# Notebook: a three-helix minibinder against an EthD-domain helix

The target is an EthD domain-containing protein from Shimazuella alba. The site is mostly one helix and its flanks, and its chemistry is mixed. F79, M85 and I87 offer greasy surface, while E80, E83 and E91 carry negative charge. Q82, T86, K89 and N90 are polar, and a strand with V96, T97 and S98 lies alongside. A binder has to cover the greasy parts without stranding the charged and polar ones.

The starting minibinder has 68 residues. Its helix 2 runs along the site with L32, Q33, M36, A37, A40, A43 and Q44. Helix 3 adds L59 and the basic residues R52, R56, R63 and R66. Each round edits the parent sequence, meaning the best design so far.

All structures and binding outcomes here are computer estimates; nothing has been measured.

Target sequence: MIKSVIIYKNVENSDAFKQFYLHEILPRVKNITGIIGINITNILQQIREDVIPSIRGVQFIIELYFESEQTMNEVAHTFECQELMTIMKNEAPGEVTSLLGRQNTYTNSRQKFLYAPRWDNE

Starting binder, the first parent sequence: MKSDEDLTEEELEEILSKFESKYREAMEAGDLQAGMAILAYYAQRYSNPEIRKLGRELLKEARKARAQ

A model of the two together, with the target as the first chain:
Amino acid sequence: MIKSVIIYKNVENSDAFKQFYLHEILPRVKNITGIIGINITNILQQIREDVIPSIRGVQFIIELYFESEQTMNEVAHTFECQELMTIMKNEAPGEVTSLLGRQNTYTNSRQKFLYAPRWDNE
Amino acid sequence: MKSDEDLTEEELEEILSKFESKYREAMEAGDLQAGMAILAYYAQRYSNPEIRKLGRELLKEARKARAQ
Repeated sequence: MIKSVIIYKNVENSDAFKQFYLHEILPRVKNITGIIGINITNILQQIREDVIPSIRGVQFIIELYFESEQTMNEVAHTFECQELMTIMKNEAPGEVTSLLGRQNTYTNSRQKFLYAPRWDNE
Repeated sequence: MKSDEDLTEEELEEILSKFESKYREAMEAGDLQAGMAILAYYAQRYSNPEIRKLGRELLKEARKARAQ
């Protein structure tokens, strides 16, 4: 599974960001074929106070999920996805950056996870 | 090269000029898809506040044009 990770830091008004997510991001994601999921993480606290200066002030992390890198590339050329990405990068409060990642999840056979993770190791 | 945070005034002006020129060319041709692709490209490529500001302004125009 491939994911786009969008990181927001130094967001002056977190309530305004939550409204931006609910009204501008989430509805558009739901209408884009090829995005198979979205998550938002609200950072509660930084557990280690001075580990990496560049992550200071990170408040929200949005993750968009794609079945494959090919699917993500195809979706990225659609009008709707290009509009969403422009909105997420240019209309968001605060500083924004993004990362591309491959998600691999291990299942503990003795415990149930909230997700049904899988990956292929070669 | 970290071109985004350390742009000189001259480099920034060149990027802004090229950005708007490419967008205007697409929109004058009536190619809304190409116009949106240009907006997305600059939004992904740069985090500079002036480039973001231009992107927001042009996005408002693109949305208005689509609604027409």

## A37L + R63K

This round edits A37 on helix 2 and R63 on helix 3. With A37L + R63K, the overall complex is predicted to be far more loosely bound, so the parent sequence stays. In the parent, A37's backbone hydrogen-bonds to the target's Q82, while R63 forms salt bridges with E83 and E91 and touches I87. The model gives no reliable placement for either new side chain. Leucine's extra bulk near Q82 may be a problem, but the two edits cannot be separated.

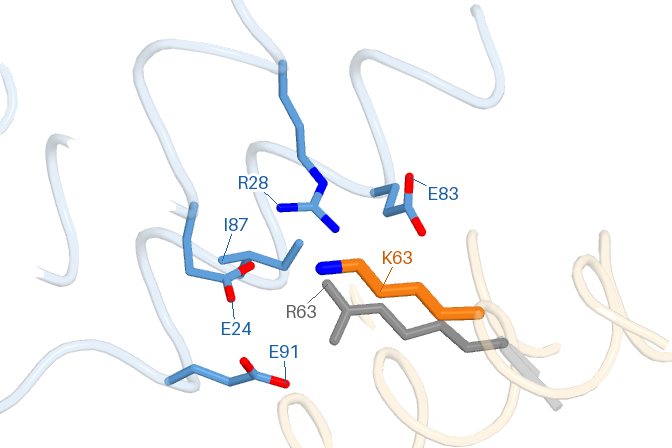
R63K modelled on the parent's pose, near target residues E24, R28, E83, I87 and E91; old side chain gray, new one orange, target residues blue. Here and below, any dashes link polar atoms that lie close in one sampled model; a bond that most other predictions lack is treated as absent in the text.

## A37N

Position 37 is edited alone, from alanine to asparagine. With A37N in place, the binder is predicted to underperform the parent sequence by a wide margin, and the edit is dropped. The small A37 sits against the target with its backbone bonded to Q82. N37 has no dependable modelled position, so its contacts are unknown. A larger, polar side chain may simply not suit this close spot.

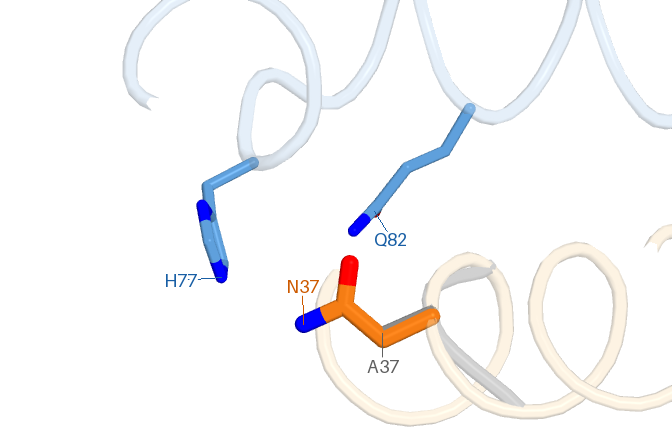
A37N modelled on the parent's pose, with target residues H77 and Q82.

## A43G

A43, further along helix 2, becomes glycine. Predicted binding of this binder to the target, given A43G, drops sharply, and the parent sequence is kept. A43 rests its methyl group on the target's T86 and K89. Glycine has no side chain to do that, and it also tends to loosen a helix, which may be why so small an edit costs so much. The predicted interface is too uncertain to show more.

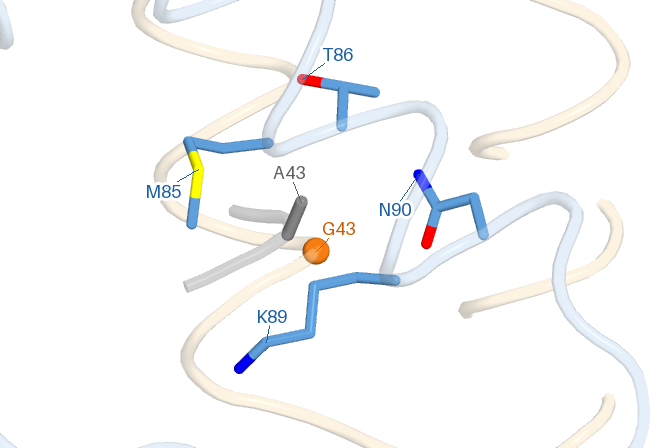
A43G, with target residues M85, T86, K89 and N90.

## R52D

Here R52, on helix 3, swaps a long positive side chain for a short negative one. Summary line: R52D and predicted binding to the target. Direction: downward, by a plain margin. The parent sequence is unchanged. R52's side chain hydrogen-bonds to the backbone of the target's K89, A92 and G94 and lies against N90. No trustworthy position emerges for D52, but aspartate is shorter and carries the opposite charge, so it probably cannot replace those contacts.

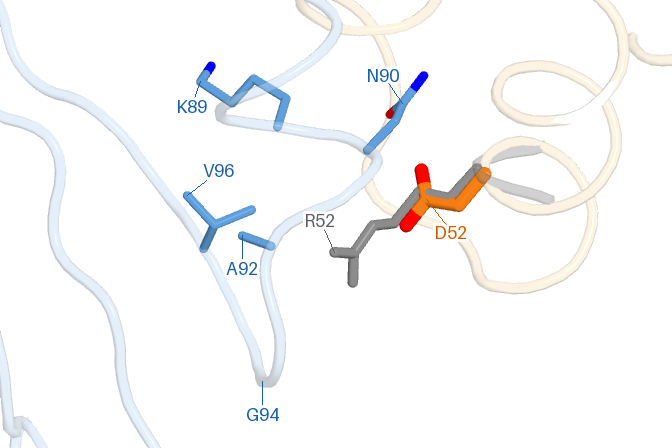
R52D modelled on the parent's pose, with target residues K89, N90, A92, G94 and V96.

## R52Q

The same arginine now becomes glutamine, which is neutral, polar and fairly long. Introduced into this binder, R52Q is predicted to be a neutral change for binding, and the parent sequence stays. Q52 still touches N90 but loses the hydrogen bonds to the backbone of K89, A92 and G94. Elsewhere, the binder's Q33 gains a bond to the backbone of F79, and R63 lets go of I87. Position 52 seems able to do without a positive charge, perhaps because glutamine keeps some length and polarity.

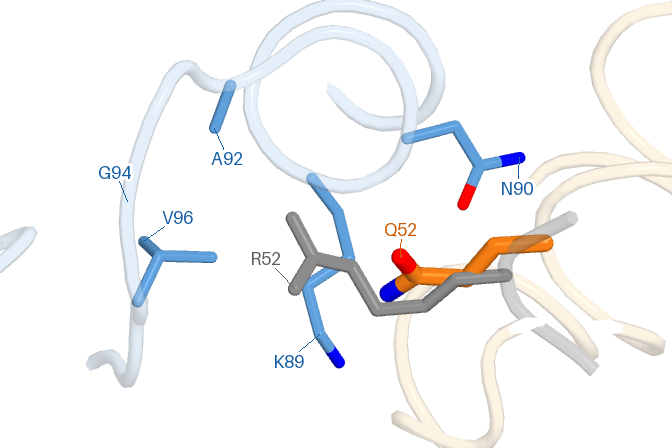
R52Q, with target residues K89, N90, A92, G94 and V96.

## M36L

M36, in the middle of helix 2, becomes leucine, another greasy residue. The binder bearing M36L is predicted to underperform the parent sequence badly, so methionine remains. M36 lies across the target's F79, Q82 and E83. Where L36 would sit is unclear. Since both residues are hydrophobic, greasiness alone cannot explain the loss; methionine's longer, unbranched shape may matter here.

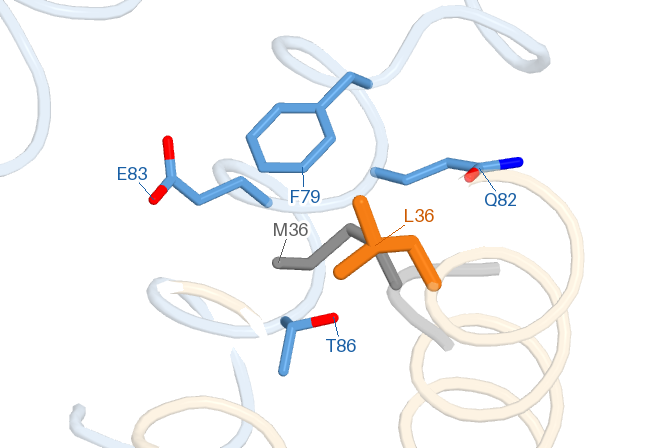
M36L, with target residues F79, Q82, E83 and T86.

## R52K + R56Y

Two helix 3 arginines change together, R52 to lysine and R56 to tyrosine. With R52K + R56Y, the overall complex is predicted to be more loosely bound, and neither edit is kept. Both arginines hydrogen-bond to target backbone, R52 at K89, A92 and G94 and R56 at N90, and R56 also touches E91. The new side chains have no settled placement. R56Y removes a positive charge beside E91, which may hurt, though the blame cannot be assigned to one edit.

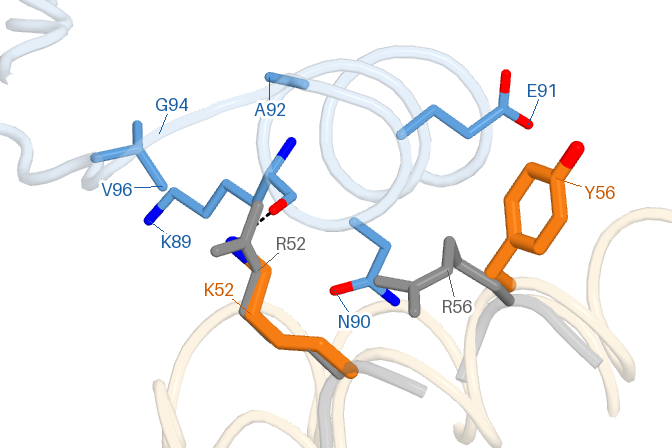
R52K + R56Y, with target residues K89, N90, E91, A92, G94 and V96.

## Q44W

Q44, near the end of helix 2, changes from a polar side chain to a large aromatic one. With Q44W in place, the binder is predicted to outperform the parent sequence by a wide margin, and it becomes the new parent. Q44 touches only the target's M85. W44 covers M85, M88, K89, V96, T97 and S98, and its side chain also hydrogen-bonds to the backbone of M85. The binder's S47 gains a bond to K89, while R63 loses its salt bridge with E91. The likely reason for the gain is the broad ring, which buries far more mixed surface than glutamine can.

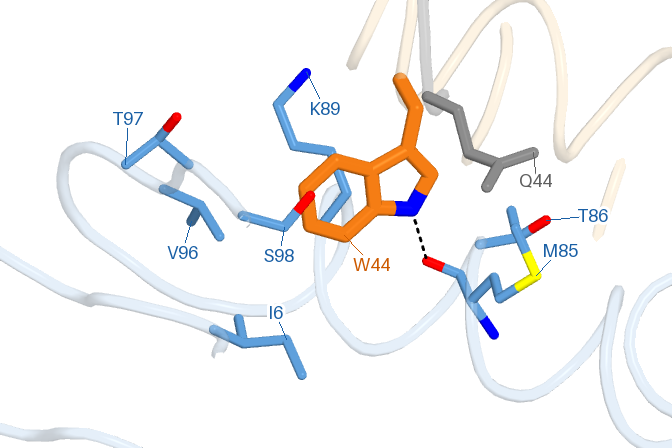
Q44W, with target residues I6, M85, T86, K89, V96, T97 and S98.

## M36N + A37Y

Two neighbors on helix 2 change, M36 to asparagine and A37 to tyrosine. Predicted binding of this binder to the target, given M36N + A37Y, drops, and the parent sequence stands. N36 hydrogen-bonds to the backbone of F79 but no longer touches Q82 or E83. Y37 keeps the backbone bond to Q82 and lies against that residue. On helix 3, R63 trades its salt bridge with E83 for one with E24, and R66 loses E80. The bulkier tyrosine may push the helices out of register with the target's acids, but the pair cannot be untangled.

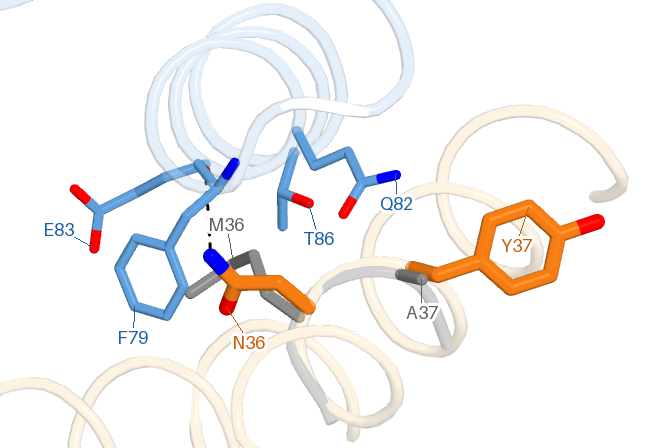
M36N + A37Y, with target residues F79, Q82, E83 and T86.

## W44N

The tryptophan at position 44 is replaced by asparagine, small and polar. Summary line: W44N and predicted binding to the target. Direction: downward, by a plain margin. W44 stays in the parent sequence. N44 manages one hydrogen bond to K89 and gives up the wide contact with M85, M88, V96, T97 and S98. The bonds that A43, Y46 and S47 make to K89 vanish too. Asparagine is probably too small to cover this surface.

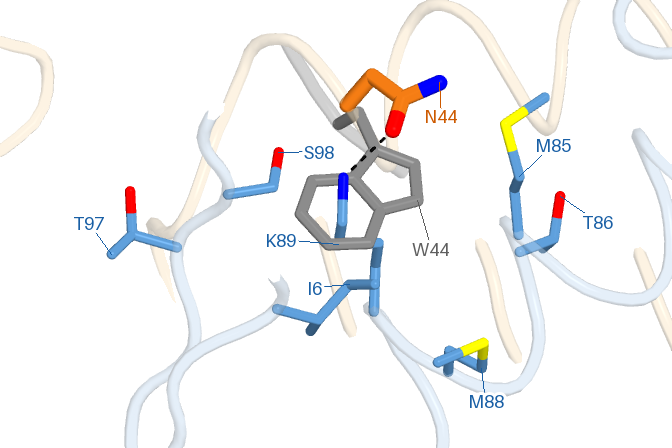
W44N, with target residues I6, M85, T86, M88, K89, T97 and S98.

## A37V + A40R

Two helix 2 alanines change, A37 to valine and A40, one turn along, to arginine. Introduced into this binder, A37V + A40R is predicted to be a large setback for binding, so both alanines remain. A37 bonds to Q82 through its backbone; A40 touches Q82 and bonds to T86 the same way. The model cannot place V37 or R40 with any assurance. Extra bulk at 37 is a possible cause, as is a long charged chain at 40, and this round does not say which.

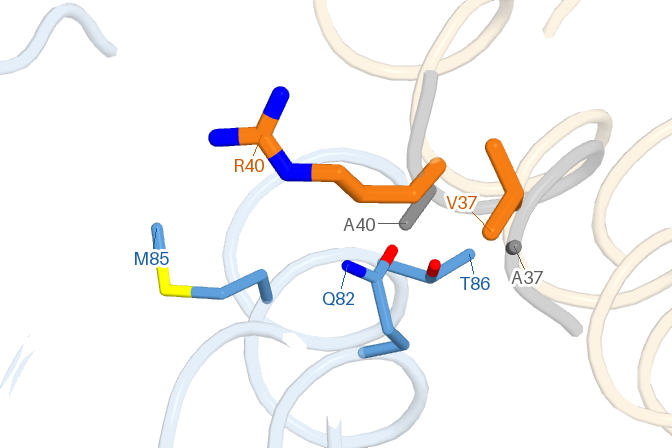
A37V + A40R, with target residues Q82, M85 and T86.

## Y46I

Y46, in the loop after helix 2, becomes isoleucine, losing its ring and hydroxyl. The binder bearing Y46I is predicted to underperform the parent sequence by a wide margin, and tyrosine is kept. Y46 is seen to meet the target only through its backbone, which bonds to K89. Its side chain has no listed partner there, and I46 has no reliable placement, so the contacts do not explain the size of this drop.

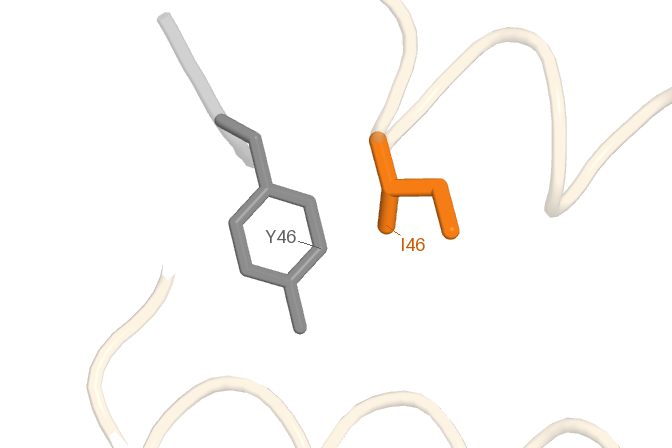
Y46I modelled on the parent's pose, with no target residue close enough to be drawn.

## A43P + R66Q

A43 on helix 2 becomes proline, and R66, near the end of helix 3, becomes glutamine. With A43P + R66Q, the overall complex is predicted to be far more loosely bound, and the parent sequence holds. A43 touches T86 and K89 and bonds to K89 through its backbone. R66 lies on F79 and pairs with E80. Neither replacement is placed with confidence. Proline fits poorly inside a helix, which may be the larger problem, but the lost positive charge could contribute.

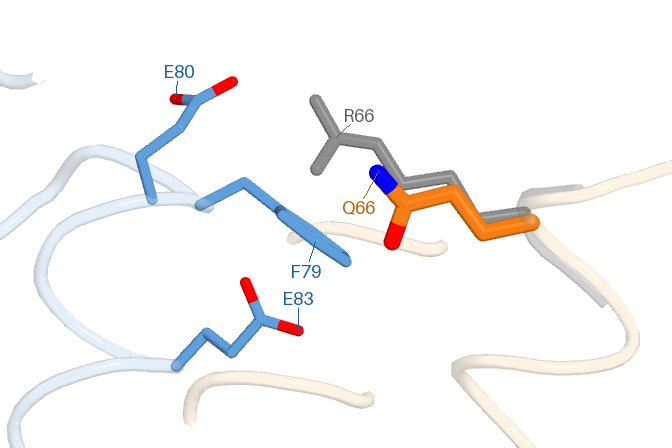
R66Q modelled on the parent's pose, with target residues F79, E80 and E83.

## L59F

L59, on the face of helix 3 toward the target, becomes the larger, aromatic phenylalanine. With L59F in place, the binder is predicted to underperform the parent sequence, so leucine remains. L59 makes only light contact with E83, T86, I87 and E91, and F59 presses on all four more firmly. Meanwhile A43 loses T86, and R63 loses both its salt bridge with E83 and its contact with I87. The bigger ring probably gains its own contacts at its neighbors' expense.

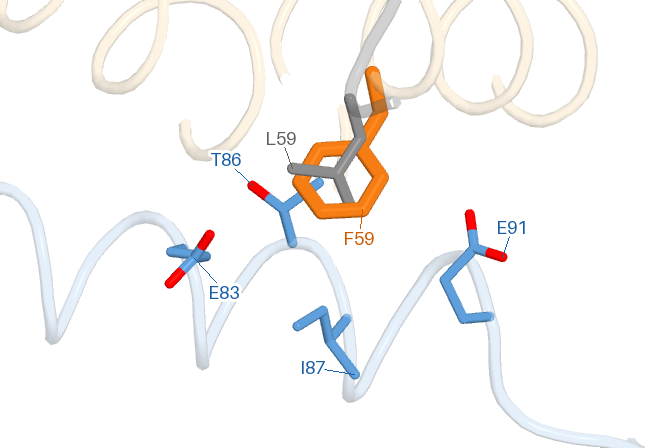
L59F, with target residues E83, T86, I87 and E91.

## A40F

A40, on helix 2 between M36 and W44, becomes phenylalanine. Predicted binding of this binder to the target, given A40F, rises, and the edit joins the parent sequence. A40 touches Q82 and bonds to T86 through its backbone. F40 keeps both and adds M85, while R52 gains a bond to the backbone of N90. A greasy ring against M85's greasy side chain is a plausible source of the gain.

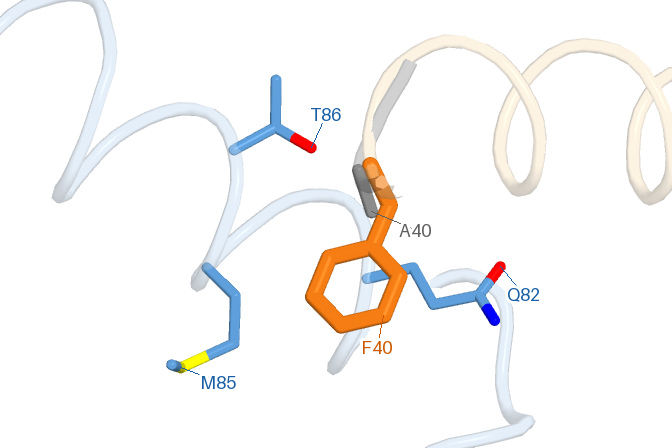
A40F, with target residues Q82, M85 and T86.

## Y23F + A62L

Y23 on helix 1 loses its hydroxyl, and A62 on helix 3 grows to leucine. Summary line: Y23F + A62L and predicted binding to the target. Direction: upward, by a plain margin. Both edits enter the parent sequence. Position 23 has no steady target contact before or after. A62 has none either, but L62 reaches F79. M36 also gains T86, and R52 loses its bond to N90. Greasy contact between L62 and F79 may help, though Y23F is not ruled out as a contributor.

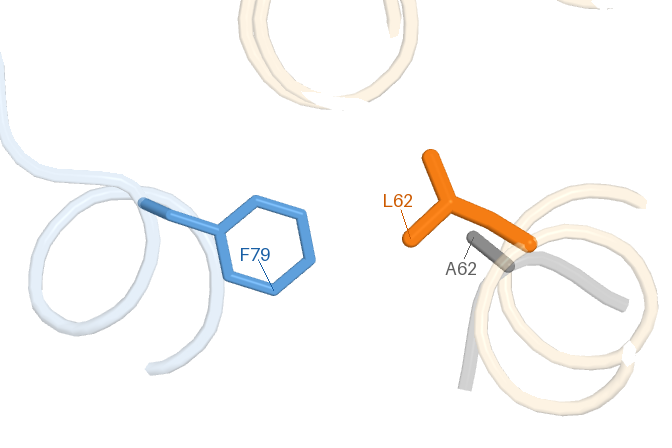
A62L, with target residue F79.

## L32E

L32, at the start of helix 2, changes from greasy to negatively charged. Introduced into this binder, L32E is predicted to be a neutral change for binding, and the parent sequence keeps leucine. Both L32 and E32 only graze F79. R66 loses its salt bridge with E80, yet the prediction hardly moves. With so little contact at position 32, its side chain probably has little influence.

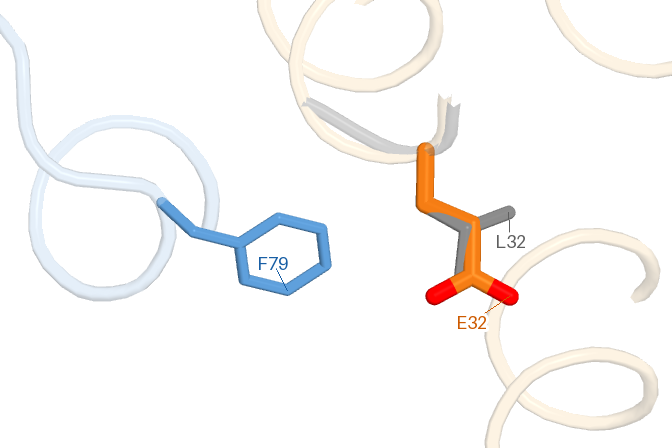
L32E, with target residue F79.

## A43H + W44Q

Two adjacent helix 2 residues change, A43 to histidine and W44 to glutamine. The binder bearing A43H + W44Q is predicted to underperform the parent sequence by a wide margin, and neither edit is kept. A43 sits closely on T86 and K89, and W44 spans M85, K89, V96, T97 and S98. The new pair has no dependable pose. Losing the broad tryptophan is a likely part of the cost, with histidine's added size a possible second part.

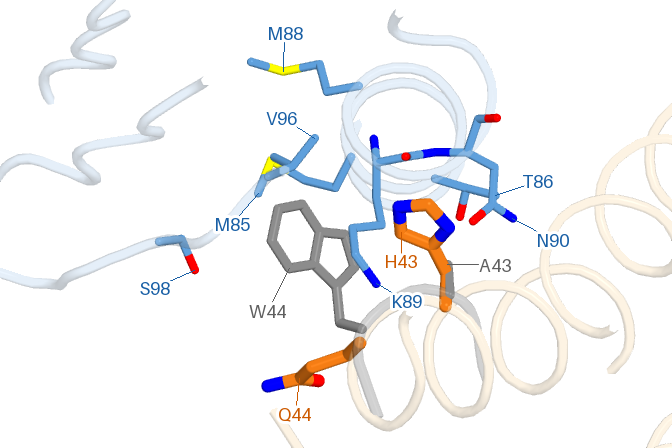
A43H + W44Q modelled on the parent's pose, with target residues M85, T86, M88, K89, N90, V96 and S98.

## L62W

L62, on helix 3, grows to tryptophan. With L62W, the overall complex is predicted to be far more loosely bound, and leucine stays. W62 still touches F79, but the surroundings shift: M36 loses T86, A37 loses its backbone bond to Q82, and R66 moves its salt bridge from E80 to E83. R63 gains one with E91. Tryptophan is probably too large here, disturbing helix 2 more than the new salt bridges repay.

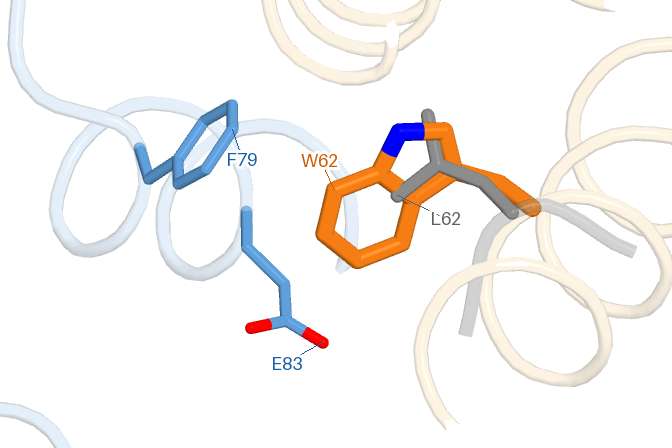
L62W, with target residues F79 and E83.

## The best design

The best predicted design is the parent sequence left standing after the last round. It carries Q44W, A40F, Y23F and A62L, and is predicted to bind far better than the starting binder.

Final binder: MKSDEDLTEEELEEILSKFESKFREAMEAGDLQAGMAILFYYAWRYSNPEIRKLGRELLKELRKARAQ

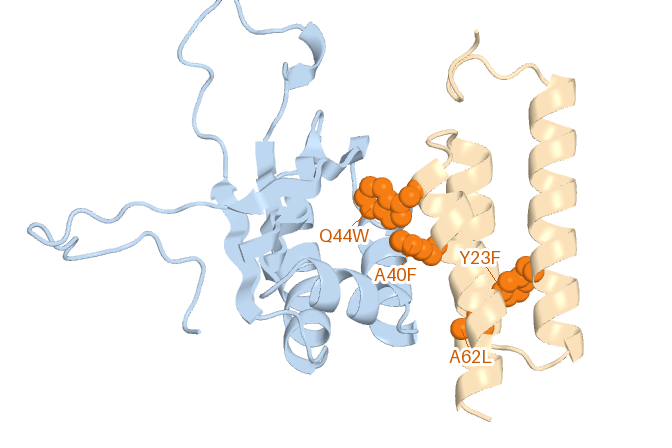
The whole final complex, target pale blue and binder pale orange, with side chains that differ from the start as orange spheres.

## What this target wants from a binder

Helix 2 carries most of the interface. At position 44 the predictions favor tryptophan, a broad aromatic that covers M85, K89 and the V96 to S98 strand; asparagine is too small, and glutamine does worse in each comparison, once alongside A43H. At position 40 they favor phenylalanine against Q82 and M85. Arginine there fails only together with A37V, so its own effect is open.

Positions 37 and 43 favor alanine. Asparagine at 37 and glycine at 43 each fail alone; the other replacements fail only in company. Position 36 favors methionine, since even leucine is predicted to be much worse.

On helix 3, leucine suits positions 59 and 62, and larger aromatics there disturb neighboring contacts. The benefit of leucine over alanine at 62 is not separated from Y23F. Position 52 accepts arginine or glutamine but not aspartate. Arginines at 56, 63 and 66 suit the nearby backbone and acids, though none is tested alone. Tyrosine at 46 is worth keeping, for reasons the contacts do not show, while position 32 tolerates either leucine or glutamate.

In short, the predictions favor broad greasy cover over M85 and F79, small residues where helix 2 runs close, and positive charge facing the glutamates. They warn against adding bulk merely to gain contacts.